Side-chain preferences of a minibinder against an Actinoalloteichus DUF2218 protein

The target is a DUF2218 domain-containing protein from Actinoalloteichus: MTELISDHGGHESRAFVPTHRAARYAKQLTNHFGHRVDAEWHEPVGTVRFGEGGVAVLTAEEGGLRMVATAPGSEGLATVERVVGDHLLKFATQDELRVEWVRTP

The starting design is a 90-residue minibinder: SIEEKLEKLKKEIEIMKKEIEKFKKLIKEILKELKEKGVSPEEIKKIRAKLKMILIMMEFYLLDLEEEYKQLLKEYEEDEDEDEDEEEEQ

Backbone model:
Amino acid sequence: MTELISDHGGHESRAFVPTHRAARYAKQLTNHFGHRVDAEWHEPVGTVRFGEGGVAVLTAEEGGLRMVATAPGSEGLATVERVVGDHLLKFATQDELRVEWVRTP
Amino acid sequence: SIEEKLEKLKKEIEIMKKEIEKFKKLIKEILKELKEKGVSPEEIKKIRAKLKMILIMMEFYLLDLEEEYKQLLKEYEEDEDEDEDEEEEQ
Repeated sequence: MTELISDHGGHESRAFVPTHRAARYAKQLTNHFGHRVDAEWHEPVGTVRFGEGGVAVLTAEEGGLRMVATAPGSEGLATVERVVGDHLLKFATQDELRVEWVRTP
Repeated sequence: SIEEKLEKLKKEIEIMKKEIEKFKKLIKEILKELKEKGVSPEEIKKIRAKLKMILIMMEFYLLDLEEEYKQLLKEYEEDEDEDEDEEEEQ
């Protein structure tokens, strides 16, 4: 499964952001994006679908927020990374979060 | 001044709305031309996805500008009331 996705699937990027407020941020992000795109919050997971342009899955875990972005192309993936990451930082002004996206092969 | 910031935001919002509408029209023309030139449906789908993501980014930028405007307007109205109260108490 994973190898087939890596060979023939879209582009993928992952980030894990340490925070004690992961569930709050995941829900807040999912609800915010839901104003313009299809977004569903099913605790502890938010799924944000940017139409044909990509998907972001936000999972609240112990110790942090896992974010997985996928898109059909490298440029679309960069857009998902930027939109999700910048909004997380916008909401988290008090926590000094850092978002480091790692592209998966 | 706060009033100048509010007017600047209002102009940026109007400009962004116009740019979004222009880009929507441009997307339609680009996709139409690619189809007429016989570009494969799979390639058109990839280009459409890229263009739609740019449009979505623009839409969220507009949403964020509108939220900033509302927040600044709220602060301005509170500051205006506070300043007026202080001047009247002199």

The target site combines helical residues (H32, F33, H35, R36 and a stretch from E75 to K90), strand residues such as F50, G51 and G54, and loop residues such as V37, E52 and P72. All structures and outcomes here are computed, and none has been confirmed by experiment.

Each mutant is built on and compared with the current lead, initially the starting design. That design cannot be placed reliably on the target, so its contacts are unknown. Substitutions are always in the binder, and lie in its second helix unless otherwise stated.

K50R/D64F exchanges one basic residue for another and an acid for an aromatic ring. This mutant is predicted to be a weaker binder than the current lead, with no dependable pose to show why.

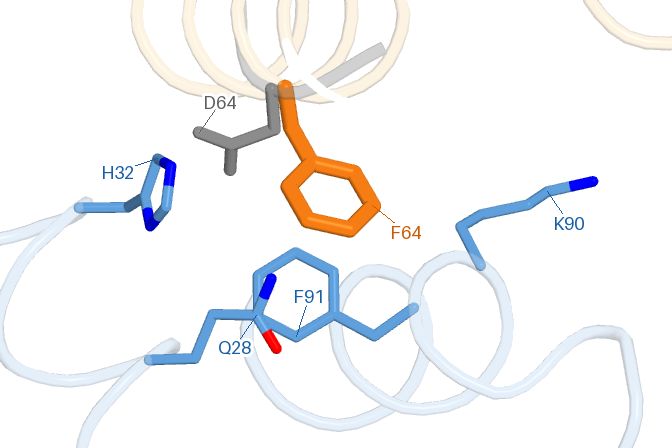
D64F near target H32, K90 and F91, with the old binder laid onto the new pose, the old side chain gray, the new orange and target residues blue. In every panel, a dashed line is a polar contact in that particular model; some don't hold up in repeat predictions, and the text doesn't count them.

I56F/F60W/L63K enlarges two hydrophobic residues and gives a third a charge. It renders the binder less potent in the prediction, and its placement stays uncertain.

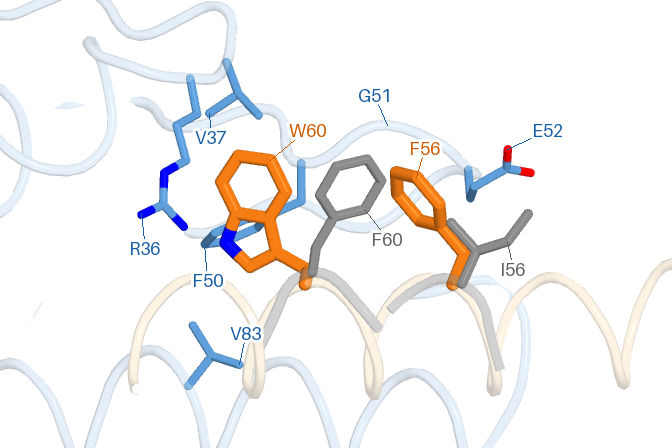
F60W and I56F near target R36, F50 and V83, with the old binder laid onto the new pose.

E67R reverses a charge. The substitution is about neutral with respect to predicted affinity, and no clear binding mode emerges.

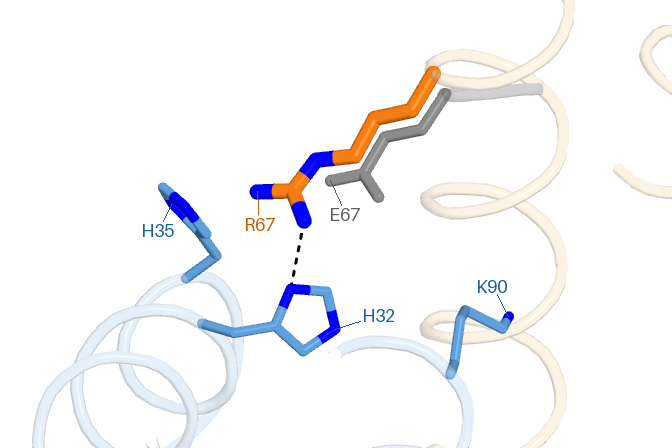
E67R near target H32, H35 and K90.

R48I replaces a long cation with a branched hydrocarbon. The mutant brings no appreciable gain or loss in computed binding, and its contacts remain unresolved.

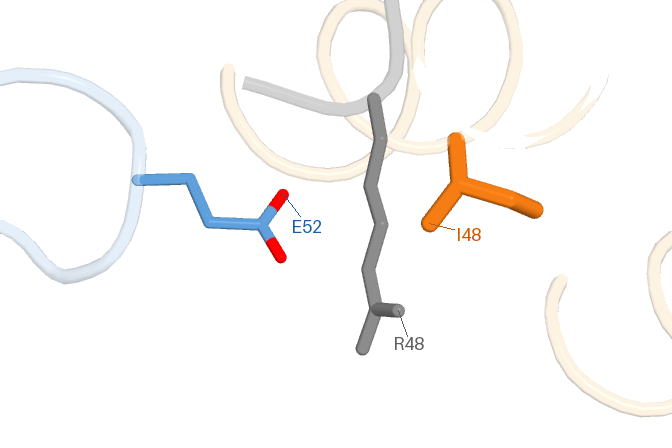
R48I near target E52.

K45Q/D64K/E67R removes one positive charge and turns two acids into bases. The result is a weaker predicted binder than the current lead, again without a settled pose.

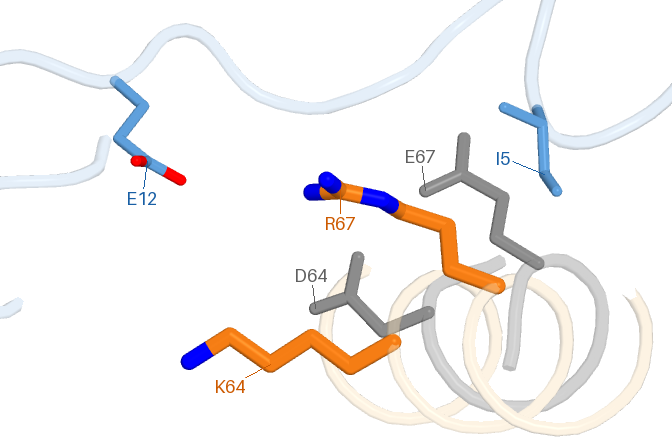
D64K and E67R near target I5 and E12, with the old binder laid onto the new pose.

K50R/E59W/D64E/E67Q combines two conservative changes with the removal of two acids. It leaves the binder less potent in the model, which is too uncertain to suggest a cause.

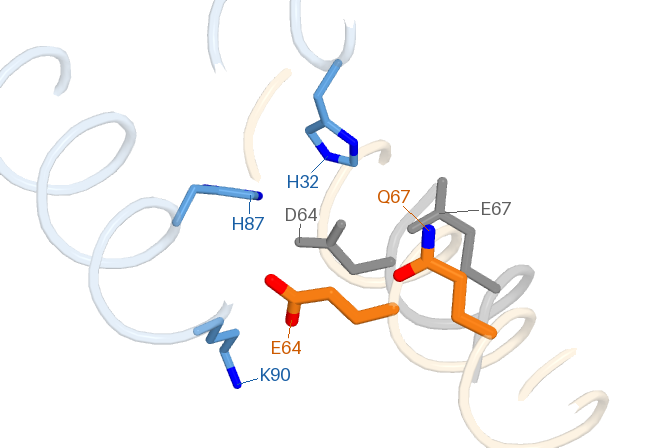
D64E and E67Q near target H32, H87 and K90.

K50F/M53E/L63Q adds a ring and makes two hydrophobic positions polar. These substitutions reduce predicted affinity and yield no trustworthy contacts, so the starting design remains the current lead.

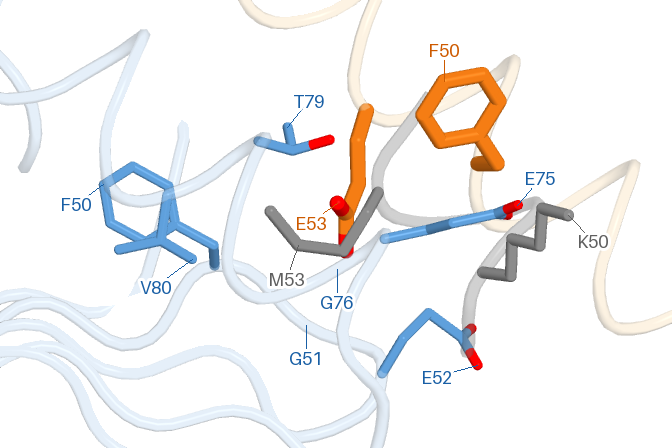
M53E and K50F near target E52, E75, G76 and T79.

M53L/L63F reshapes two residues while keeping both hydrophobic. The mutant is predicted to bind better and becomes the current lead. A defined pose appears, with binder L53 against target E52, G54 and G76, and binder F63 against target H32, H35 and R36. Leucine plausibly fills the space left by the glycines, while phenylalanine offers a flat face to histidine and arginine, but neither can be credited alone.

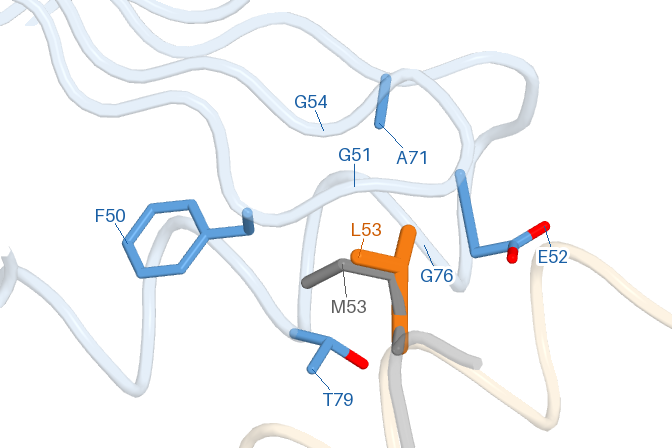
M53L near target E52, G54, G76 and T79.

I44V/E82P/E89P trims a helical residue and puts two prolines in the acidic tail, all at positions without lasting target contact. This mutant is a stronger predicted binder and is carried forward. The new residues also stay clear of the target, so contacts do not explain the gain.

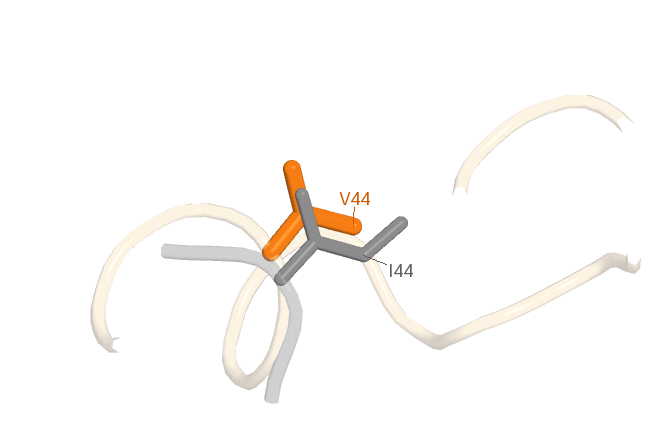
I44V, with no target residue close enough to draw.

I27V/K37E/L53F alters two first-helix residues outside the interface and the leucine lying against target G54, G76 and T79. It renders the binder far less potent in the prediction. The pose becomes uncertain, perhaps because a ring is too bulky for the glycine-lined surface, although the other substitutions may contribute.

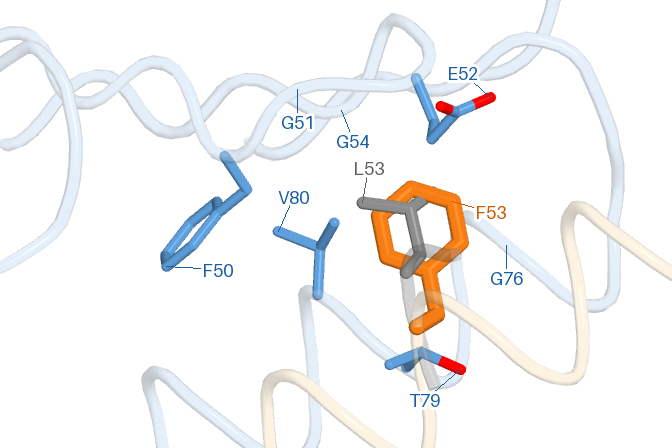
L53F near target G54, G76 and T79.

R48K changes the arginine that forms a salt bridge with target E52. The substitution reduces predicted affinity. Lysine keeps the charge but makes no persistent contact, suggesting that arginine's reach and forked tip matter. The earlier neutrality of R48I fits this reading, since that design had no defined pose to support.

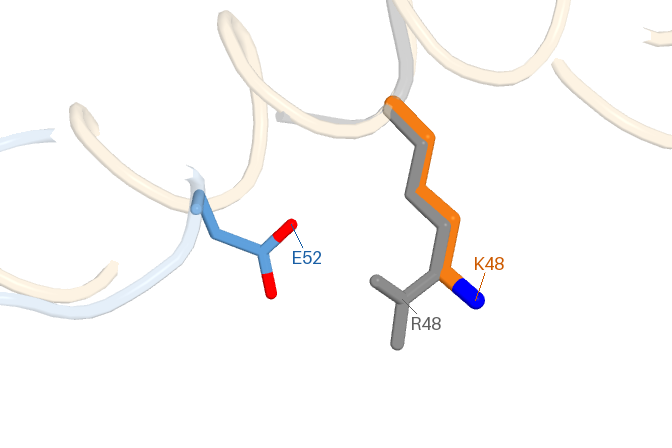
R48K near target E52.

E59I/D64M replaces two acids: E59 pairs with target R36, while D64 hydrogen-bonds to target H32 and H87 and pairs with target K90. The mutant is predicted to bind far worse and is dropped. It no longer docks reliably, probably because nonpolar side chains cannot satisfy these polar partners, though the two losses cannot be separated.

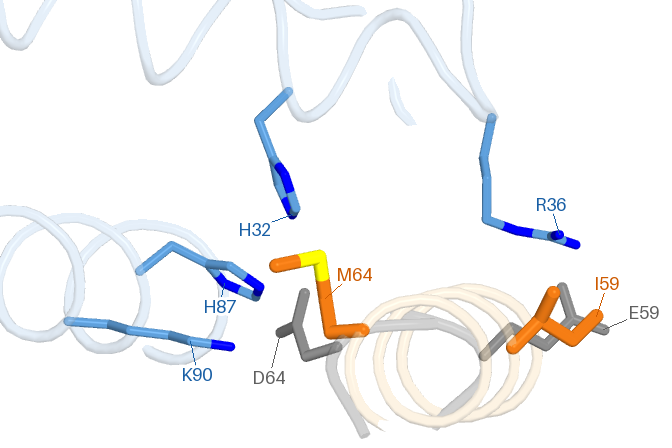
D64M and E59I near target H32, R36, H87 and K90, with the mutant laid onto the earlier design's pose.

I30T/A49S/K50A/F60I changes a noncontacting first-helix residue and three at the interface. Beforehand, A49 touches target E52, K50 forms a salt bridge with target E75, and F60 rests on target F33, R36, V37 and F50. The mutant is a far stronger predicted binder and becomes the current lead.

Binder S49 now hydrogen-bonds to target E52, and A50 only grazes target E75 and G76. Binder I60 keeps target F33, R36 and F50 but trades V37 for V83, while binder I56 gains target G51. Isoleucine may seat the helix better in this hydrophobic patch, but the gain belongs to the whole set.

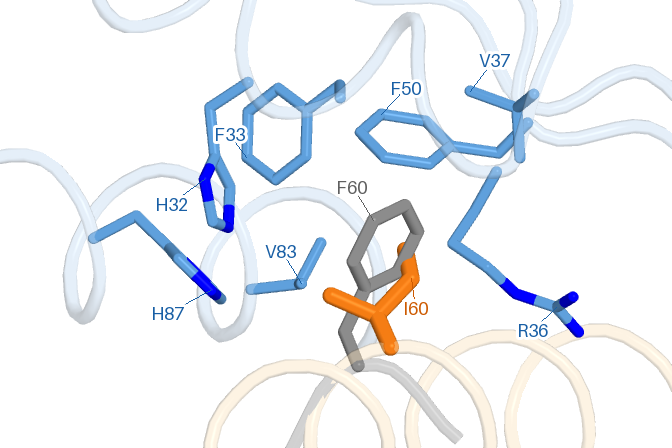
F60I near target F33, R36, V37, F50 and V83.

A50V enlarges the alanine that skims target E75 and G76. It makes the binder less potent in the model, even though V50 now presses on target E75 and binder D64 on target H87. Valine's poorer helix propensity may outweigh the added contact.

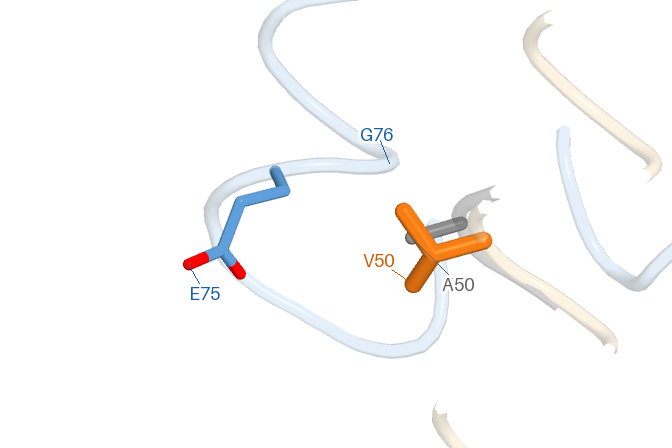
A50V near target E75 and G76.

L53T/Y61H/F63E changes three interface residues. L53 lies on target E52, G54, G76 and T79, Y61 hydrogen-bonds to target D86 and leans on H87, and F63 covers target H32, H35 and R36. The substitutions sharply reduce predicted affinity. The pose is no longer defined, plausibly because smaller, more polar side chains bury less surface.

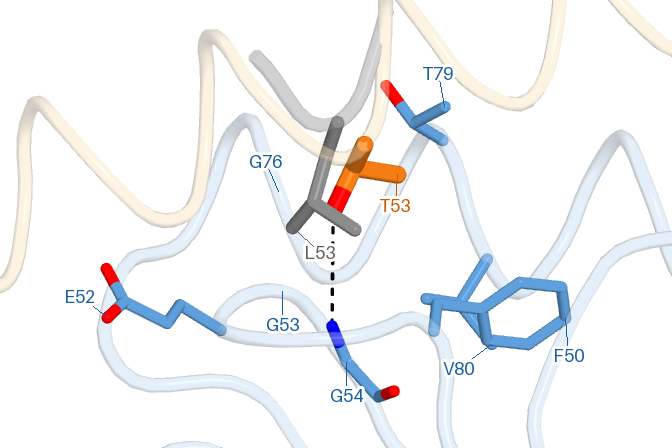
L53T near target E52, G54, G76 and T79.

K74R/E87D makes conservative changes in the second helix and tail, where neither residue engages the target. The mutant is computed to bind far worse and is discarded. Neither new residue makes steady contact, yet binder L53 shifts from target G54 to F50, and binder K52 and I56 lose target E52 and G51, respectively. How the remote changes cause this is unclear.

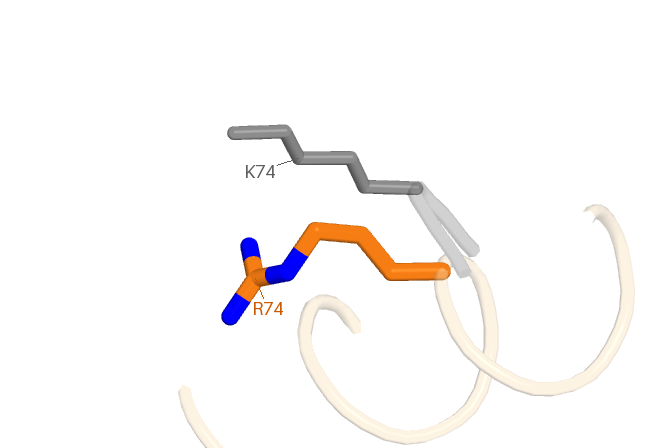
K74R, with no target residue close enough to draw.

M16Q/P41K changes one residue in each helix, both outside the interface. This mutant is a weaker predicted binder than the current lead. Both positions stay off the target, while binder L53 loses target G54 and binder D64 settles against target H87. Any effect appears indirect.

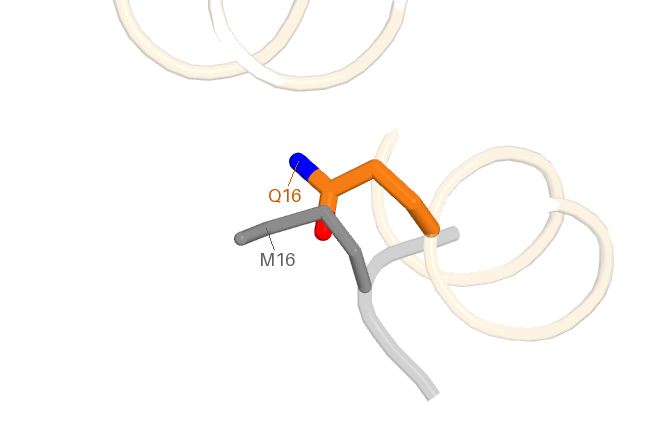
M16Q, with no target residue close enough to draw.

K46L replaces a lysine that has no stable partner on the target. It renders the binder more potent in the prediction and is retained. L46 meets target P72, probably extending the interface through nonpolar contact with the proline ring.

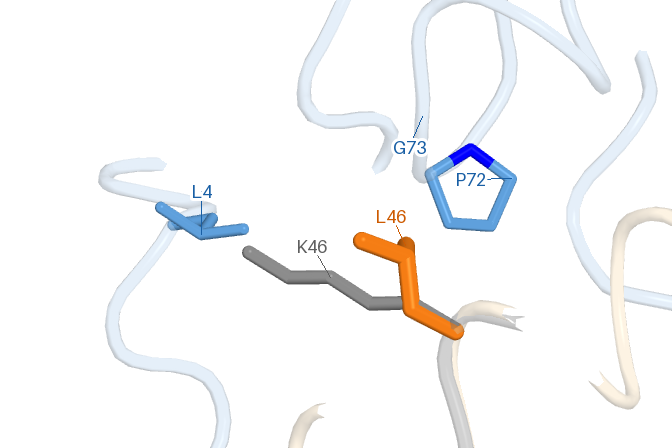
K46L near target L4, P72 and G73.

L53A shortens the leucine seated on target E52, G54, G76 and T79. The substitution greatly reduces predicted affinity, and the binder loses its defined placement. This isolated change suggests that leucine anchors the helix by filling space that a methyl group cannot.

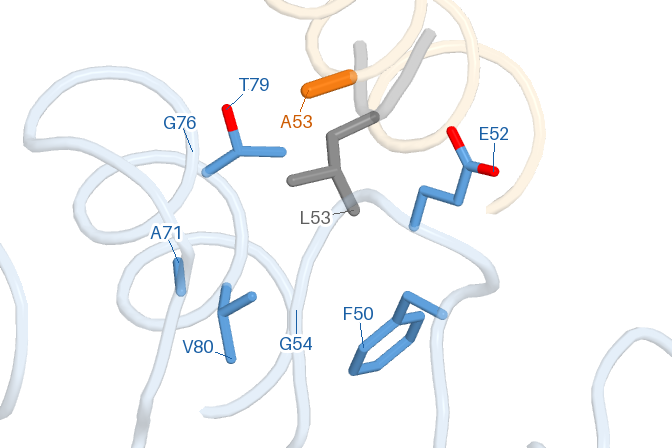
L53A near target E52, G54, G76 and T79.

The best design overall carries I30T/I44V/K46L/A49S/K50A/M53L/F60I/L63F/E82P/E89P and is predicted to bind far better than the start, with a confidently modelled interface. Its sequence is: SIEEKLEKLKKEIEIMKKEIEKFKKLIKETLKELKEKGVSPEEVKLIRSALKLILIMMEIYLFDLEEEYKQLLKEYEEDEDPDEDEEEPQ

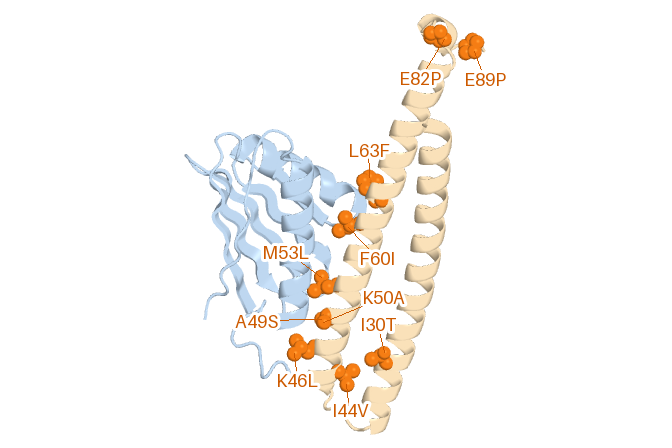
The final complex, with the target pale blue, the binder pale orange and side chains that differ from the start as orange spheres.

Against this target, the predictions favor one binding helix with a hydrophobic center. Leucine at binder position 53 suits the surface around target G54 and G76, while binder I56, M57 and I60 cover target F33, F50, T79 and V83. Toward either end, leucine at 46 meets target P72 and phenylalanine at 63 meets target H32, H35 and R36. Matched polar groups border this center: binder R48 with target E52, E59 with target R36, Y61 with target D86, and D64 with target H32 and H87.

Single substitutions support binder L46, R48 and L53, whereas the other interface preferences rest on grouped changes or modelled contacts. The predictions disfavor alanine at 53, lysine at 48 and valine in place of alanine at 50. Less directly, they argue against aromatic or polar residues at 53, polar residues at 63, and removal of the acids at 59 and 64.